The target is 6-carboxy-5,6,7,8-tetrahydropterin synthase from Alphaproteobacteria.

Target sequence: MFEQSYTFHFEAAHELGANVEDKPDHPYGHIHGHSFEVTVTLAAEDVGETGWVMDFAALKEECARVHARLDHRFLNTIEGLERPTLENIARYIHAVLSQSITDLYAVEVARPSLKERVKFCPVPGR

Starting minibinder: GSSLKVDKDAGYLLAFYTEDNGVYDVTASAFPLEREVTEEEVREALENMGLSEEVQEELFPEIMAKLESLQ

Backbone model:
């Protein structure tokens, strides 16, 4: 079996005040901006005549469309990201990419400056 | 560096400050376009971004001017 991954980043603002309303001094109570790192992973049991899981150029092109939707945005204003936790961002990206990528295994979203990472695997991974 | 971006569909002006130090060190805030944003609100947002006083003084007039031009 093979796993193929590609990593990109985007910058965005987000606010999680709704998640911390009962904690008035919580640092998430204000609008914040981060660089987010996204790793997209495809998995295949084997490769066909092409010798690859997916053409990396095609994978990068699909990821560029996701980047264009999210980069330099206030994420809370994007339909489906009204509560933009790392988990919900990962789920959103997975849903968008799954429309064009058939072997999509996982999406990871990280805030590297904060050393935080979430991995979304809607099909239990190995 | 700093940048201002208008998201007309969302109704916000976004302010970003980035420093490329090998891991992008980014901070940001957003200002609604649908209502008047006061000087005090802009100053509080810049403080919450954790910017130096020098950077805040550079960005404040740019943000105020951009907000006025969009109203």
């Amino acid at each position: 079996m093979f796993e193929q991954s590609y990593t990109f980043h985007f910058e965005a603002a987000h606010e999680l005040g709704a998640n911390v309303e009962d904690k008035p001094d919580h640092p998430y109570g204000h609008i914040h901006g981060h660089s987010f790192e996204v790793t997209v992973t495809l998995a295949a049991e084997d490769v066909g005549e092409t010798g690859w899981v997916m053409d990396f150029a095609a994978l990068k092109e699909e990821c560029a469309r996701v980047h264009a939707r999210l980069d330099h945005r206030f994420l809370n204003t994007i339909e489906g990201l009204e509560r933009p936790t790392l988990e919900n961002i990962a789920r959103y990206i997975h849903a968008v990419l799954s429309q064009s990528i058939t072997d999509l295994y996982a999406v990871e979203v990280a805030r590297p400056s904060l050393k935080e990472r979430v991995k979304f695997c809607p099909v239990p991974g190995r | 560096g700093s940048s201002l971006k208008v998201d007309k569909d969302a109704g916000y002006l976004l302010a970003f400050y980035t420093e490329d130090n090998g891991v992008y060190d980014v901070t940001a805030s957003a200002f609604p376009l649908e209502r008047e944003v006061t000087e005090e609100e802009v100053r509080e947002a810049l403080e919450n971004m954790g910017l130096s006083e020098e950077v805040q003084e550079e960005l404040f007039p740019e943000i105020m001017a951009k907000l006025e031009s969009l109203q």

All structures and effects on binding described here are computed predictions, and none has been tested in the lab.

Q: Binder residue A10 sits in a loop and rests against the target's T77. What does adding a hydroxyl with A10S do?

A: Binding is predicted to stay about the same. S10 still touches T77, and the binder's V26 picks up a contact with target S35. The hydroxyl makes no hydrogen bond to the target, so serine probably just fills alanine's place. The starting sequence remains the working design.

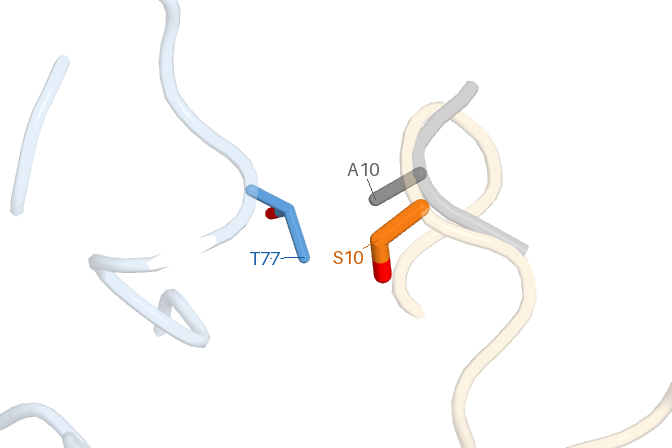
A10S beside target T77, with the old side chain in gray, the new one in orange and the target in blue. Here and below, any dashes link polar atoms that lie close in one sampled model; the text counts only contacts that most of the models share.

Q: On the binder's third strand, V26 lies against target E11 and H34. How does V26T fare?

A: This mutation is predicted to improve binding. T26 keeps valine's contacts and also reaches target S35, forming a hydrogen bond with it. Nearby, binder V23 and D25 meet target P112 and S113, respectively, while binder N48 lets go of target H30. Threonine has nearly the same branched shape as valine, so it likely supplies a polar partner without upsetting the fit. V26T joins the working design.

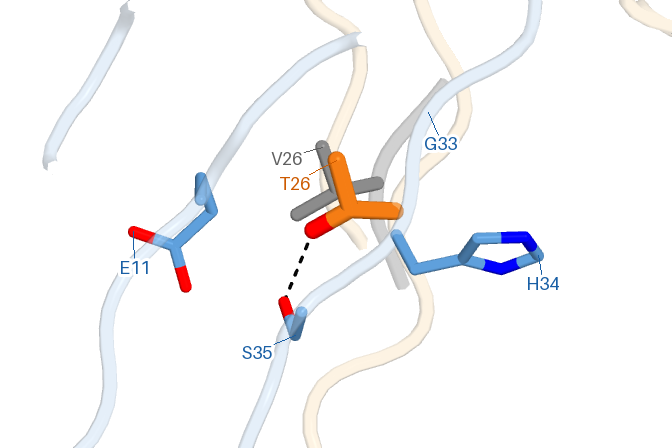
V26T among target residues E11, G33, H34 and S35.

Q: Further along that strand, binder A28 touches target A13. What happens with A28S?

A: The change is expected to reduce affinity. S28 hydrogen-bonds to the backbone of target G33, but the contact with A13 disappears, as does the one between binder A10 and target T77. A hydroxyl has to shed water to enter an interface, and the new bond may not repay both that cost and the lost packing. A28 stays.

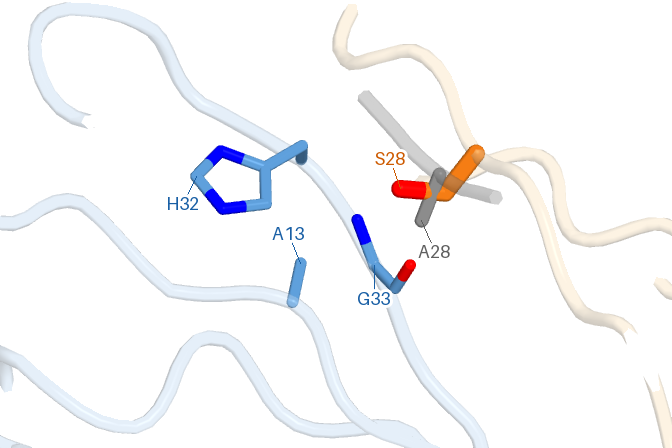
A28S with target residues A13, H32 and G33.

Q: What if A10L puts a larger hydrophobic side chain where the binder's A10 meets target T77?

A: Predicted affinity is essentially unchanged. L10 reaches target F74 as well as T77. However, binder D7 loses its salt bridge to target R73, and binder Y12 and F16 come away from target F74 and E11, respectively. The gains and losses plausibly cancel, and the working design keeps alanine.

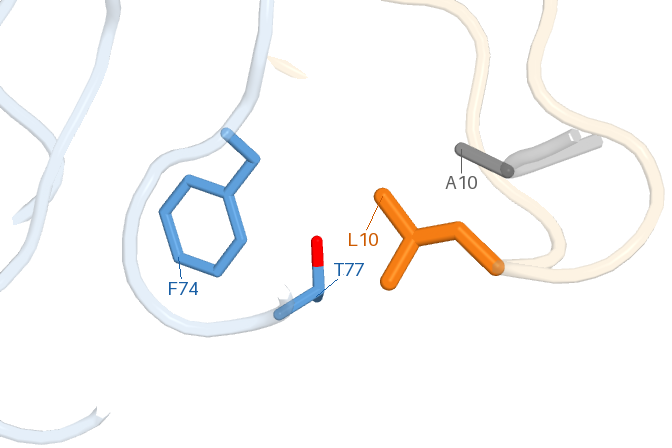
A10L next to target F74 and T77.

Q: D7, on the binder's first strand, lies against target R73, forms a salt bridge with it and hydrogen-bonds to the backbone of target F74. What is the effect of D7L?

A: D7L is expected to enhance affinity. L7 settles against target H72, while the binder's D9 takes over contact with R73 and the hydrogen bond to the F74 backbone. Binder T18 also meets target E11. The likely explanation is that leucine adds nonpolar packing against a histidine ring while a nearby aspartate covers the old polar duties. The working design becomes D7L+V26T.

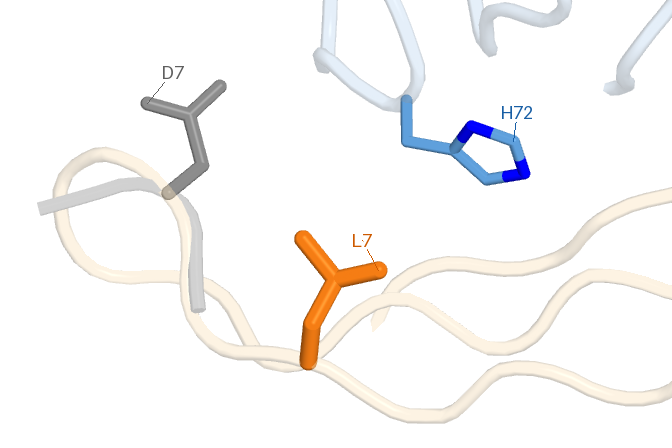
D7L beside target H72, with the old binder laid onto the new pose.

Q: Binder D20, on the second strand, has no consistent contact with the target. What comes of D20Y?

A: It is predicted to impair binding severely. The variant cannot be placed reliably on the target, so there are no contacts to explain the result. The aspartate may help shape the turn leading into the third strand, though that is only a guess. D20 is retained.

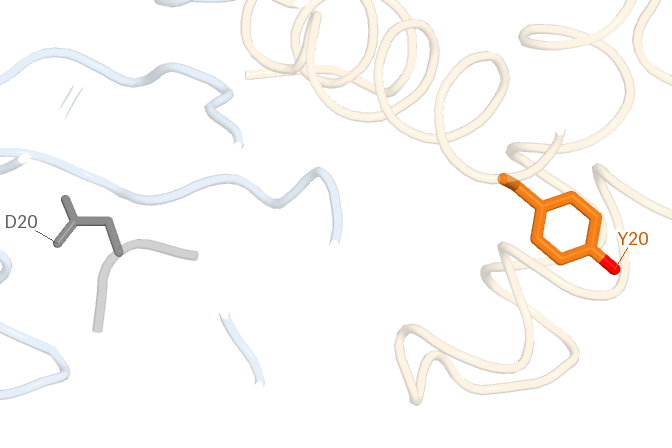
D20Y laid onto the earlier design's pose, with no target residue close enough to draw.

Q: The binder's T26 touches target E11, H34 and S35 and hydrogen-bonds to S35. How does another polar side chain, from T26N, compare?

A: Asparagine is expected to reduce affinity sharply. N26 only grazes target G33 and keeps none of threonine's contacts. Binder T18 also leaves target E11, and binder V23 leaves target P112 and S113. Polarity alone seems insufficient here, perhaps because a flat amide cannot reproduce threonine's compact arrangement of methyl and hydroxyl. The working design keeps T26.

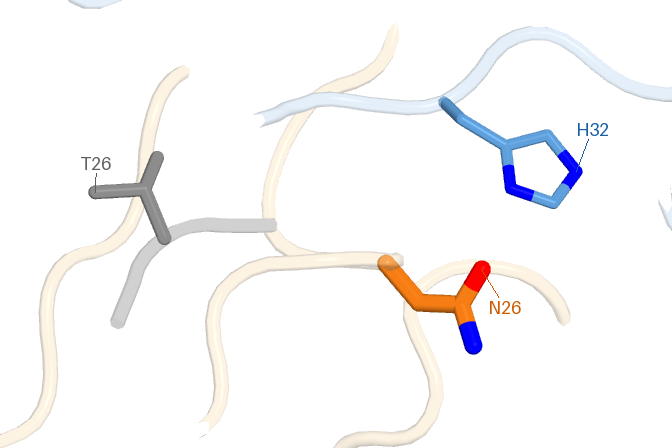
T26N near target H32, with the old binder laid onto the new pose.

Q: V23 sits in a binder loop against target P112 and S113. What does a negative charge, introduced by V23E, do there?

A: This trial is predicted to impair binding greatly. E23 finds no lasting partner, and the binder shifts on the target. Binder D25 loses its packing and hydrogen bond with target S113, and binder T18 parts from target E11. Proline's nonpolar ring probably suits valine much better than a carboxylate that prefers water. V23E is set aside.

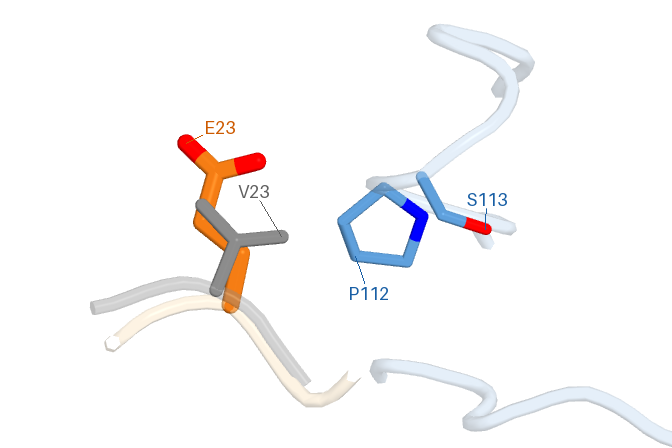
V23E with target P112 and S113.

Q: In the working design, D9 on the first strand contacts target R73, makes a salt bridge to it and hydrogen-bonds to the backbone of target F74. What follows from D9M?

A: Methionine is expected to reduce affinity. M9 still leans on R73, but both the salt bridge and the hydrogen bond are gone. Unlike in the D7L trial, no other binder residue steps in, which suggests that this patch benefits from having a carboxylate within reach. D9 stays.

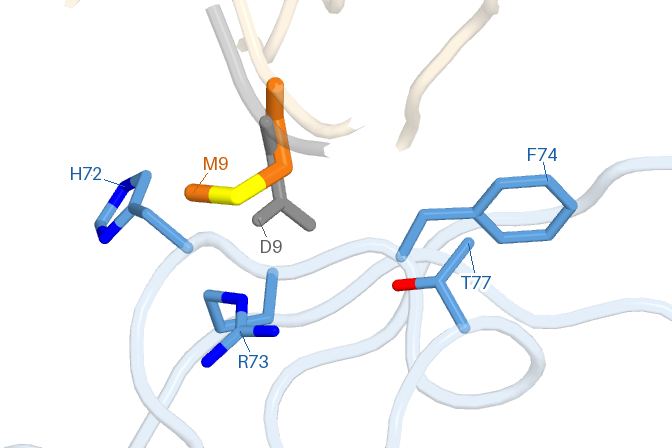
D9M among target residues H72, R73, F74 and T77.

Q: Binder A28 now makes only glancing contact with target A13, I31, H32 and G33. How does the longer, charged side chain of A28E fare?

A: The mutation is predicted to impair binding badly, and no dependable arrangement of the complex emerges. Glutamate may be too large for the space, and burying its charge beside nonpolar side chains and backbone would be costly. The working design is unchanged.

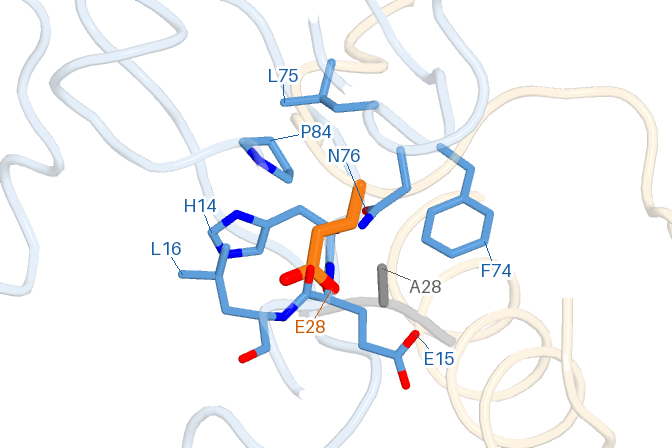
A28E laid onto the earlier design's pose, with target residues including H14, E15, L16 and F74.

Q: With L7 in place, what happens if T26V returns valine to the binder position that touches target E11 and H34 and hydrogen-bonds to target S35?

A: The reversal is expected to reduce affinity. V26 holds on to E11 and H34 but loses S35. Binder Y24 gains a contact with S35 and binder N48 a hydrogen bond to target H30, while binder F16, T18 and V23 lose target A13, E11 and P112, respectively. Because valine and threonine are so alike in shape, the comparison points to the hydroxyl as the useful feature. T26 remains.

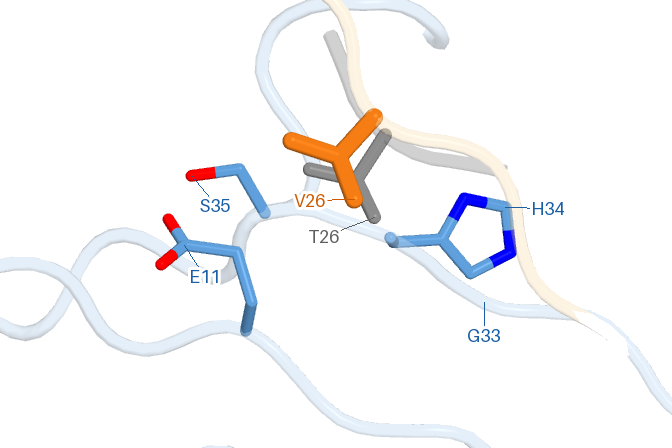
T26V with target E11, G33, H34 and S35.

Q: What about T26L, which offers target E11, H34 and S35 a larger nonpolar surface in place of the binder's threonine?

A: Leucine is predicted to impair binding. L26 contacts target E11, G33 and H34, but no longer S35. Binder A30 gains target F74, yet binder F16, T18 and V23 lose the same partners as with valine. Extra hydrophobic bulk apparently does not make up for the hydrogen bond, so the working design keeps threonine.

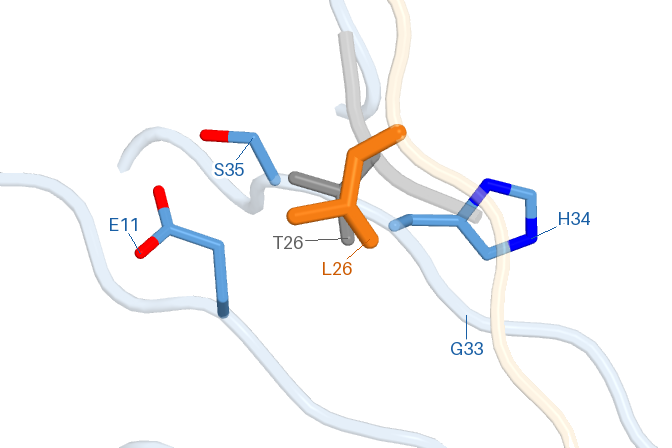
T26L among target E11, G33, H34 and S35.

Q: Binder A10 still rests on target T77. What does A10L do now that the working design carries D7L?

A: In this setting it is expected to reduce affinity greatly, and the binder's placement on the target becomes uncertain. The same mutation was about neutral when position 7 was aspartate. Perhaps, with neighboring D9 now holding target R73 and F74, the loop has less freedom to make room for leucine. A mutation's effect can depend on the rest of the sequence, and this one is not kept.

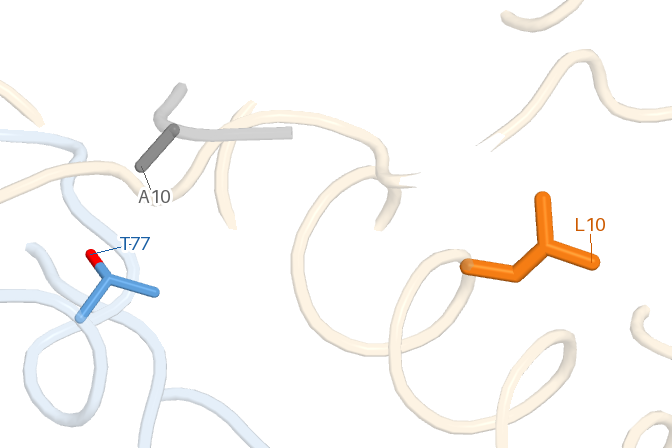
A10L laid onto the earlier design's pose, beside target T77.

Q: Y12, on the binder's second strand, lies against target F74 and T77. What is the result of Y12V?

A: Y12V is predicted to impair binding strongly. The modeled complex is too uncertain to read contacts from. Valine is much shorter than tyrosine and has no aromatic ring, so it probably cannot span the gap to F74 and T77. Y12 stays.

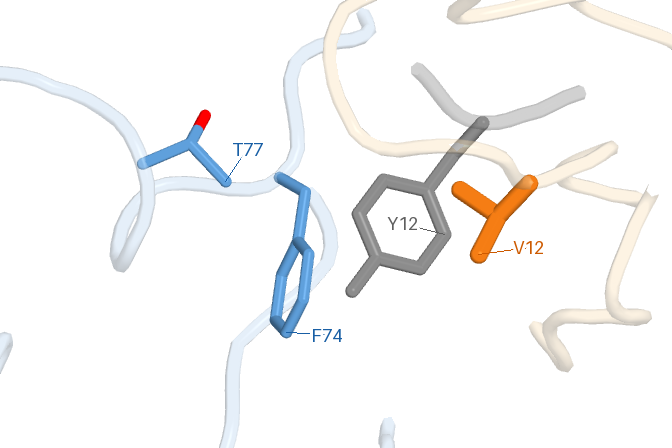
Y12V with target F74 and T77.

Q: How does A28L fare where the binder's alanine lightly brushes target A13, I31, H32 and G33?

A: It is expected to reduce affinity. L28 makes fuller contact with those residues, and binder A10 and Y12 gain target F74 and I31, respectively. But binder L14 loses its hold on target R73 and F74. Leucine may act as a wedge, filling its own site while lifting another part of the sheet. Alanine, smaller than every replacement tried here, is retained.

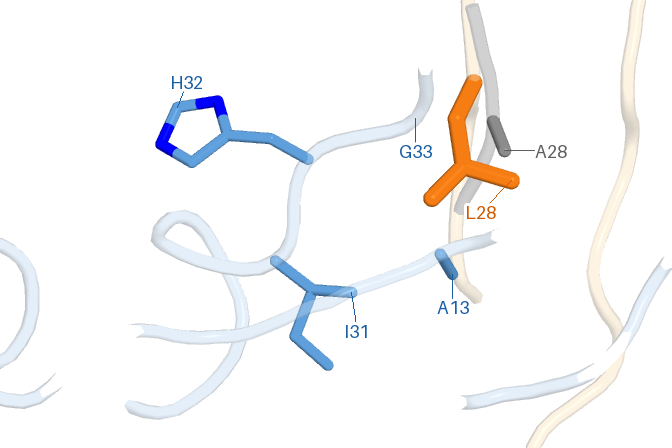
A28L among target A13, I31, H32 and G33.

Q: T26Q swaps the binder's threonine, in contact with target E11, H34 and S35, for a longer side chain that can also form hydrogen bonds. What is the effect?

A: Glutamine is predicted to impair binding substantially. Q26 touches only E11, and binder F16, T18 and V23 again lose target A13, E11 and P112. As with asparagine, the amide makes no bond to S35. Both amides fare worse than valine or leucine, possibly because an unpaired polar group costs more here than a nonpolar one. T26 is kept.

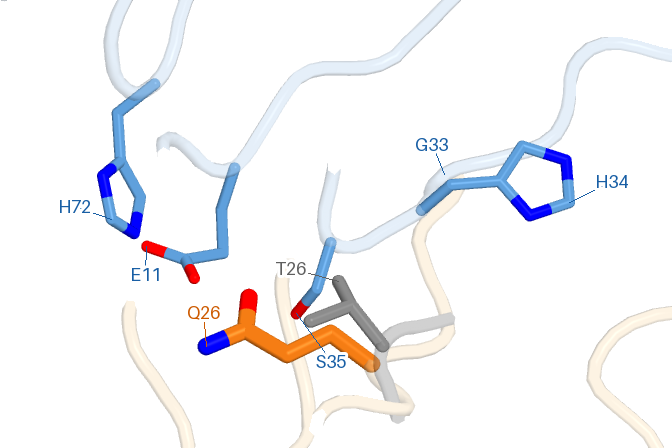
T26Q with target E11, G33, H34, S35 and H72.

Q: The binder's R35 lies in a loop and has no regular partner on the target. What does R35Q do?

A: This mutation is expected to enhance affinity. Q35 itself just skims target Y28, but E41 on the binder's first helix now packs against Y28 and hydrogen-bonds to it. Binder A30 also gains target F74. The benefit is probably indirect: removing a long, positively charged side chain may free E41 or let this edge of the binder move closer. R35Q enters the working design.

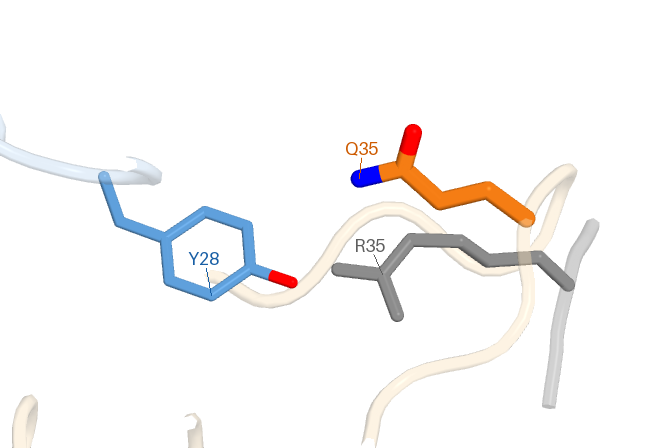
R35Q beside target Y28.

The best design of the series is D7L+V26T+R35Q. Together, these mutations are predicted to improve binding greatly over the start, and the interface is modeled with confidence.

Final sequence: GSSLKVLKDAGYLLAFYTEDNGVYDTTASAFPLEQEVTEEEVREALENMGLSEEVQEELFPEIMAKLESLQ

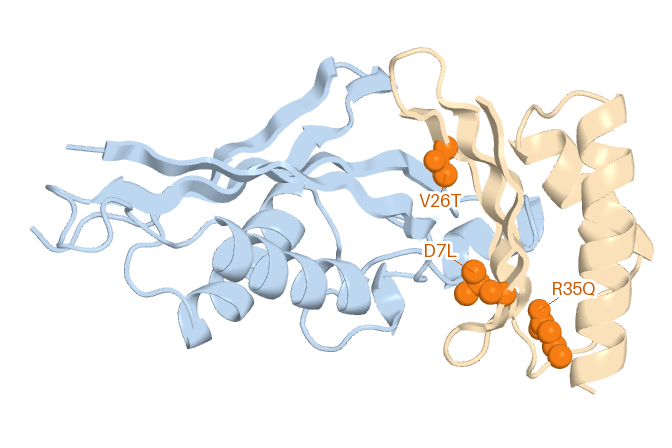
The whole final complex, with the target in pale blue, the binder in pale orange and the side chains changed by D7L+V26T+R35Q as orange spheres.

Against this target, the predictions favor a binder sheet that combines close packing with well-placed polar groups. Around target H72, R73, F74 and T77, they favor leucine at binder position 7, aspartate at 9 for the salt bridge and backbone hydrogen bond, and a large aromatic side chain at 12. Binder K5, L14, F16 and A30 also cover this patch, though they are not varied in these trials.

At target E11, H34 and S35, the preferred partner is threonine at binder position 26, compact and able to hydrogen-bond to S35. Nonpolar binder V23 suits target P112, with binder D25 bonding to target S113 alongside. Target Y28 is met by binder F31, P32 and E41, in an arrangement that favors glutamine over arginine at binder position 35.

On the binder, the predictions argue against enlarging A28, putting leucine at 10 alongside L7, placing glutamate at 23, shrinking Y12, removing the carboxylate at 9, or trading T26 for an amide or a purely nonpolar side chain. They also disfavor tyrosine at 20, even though the aspartate it replaces makes no lasting contact with the target.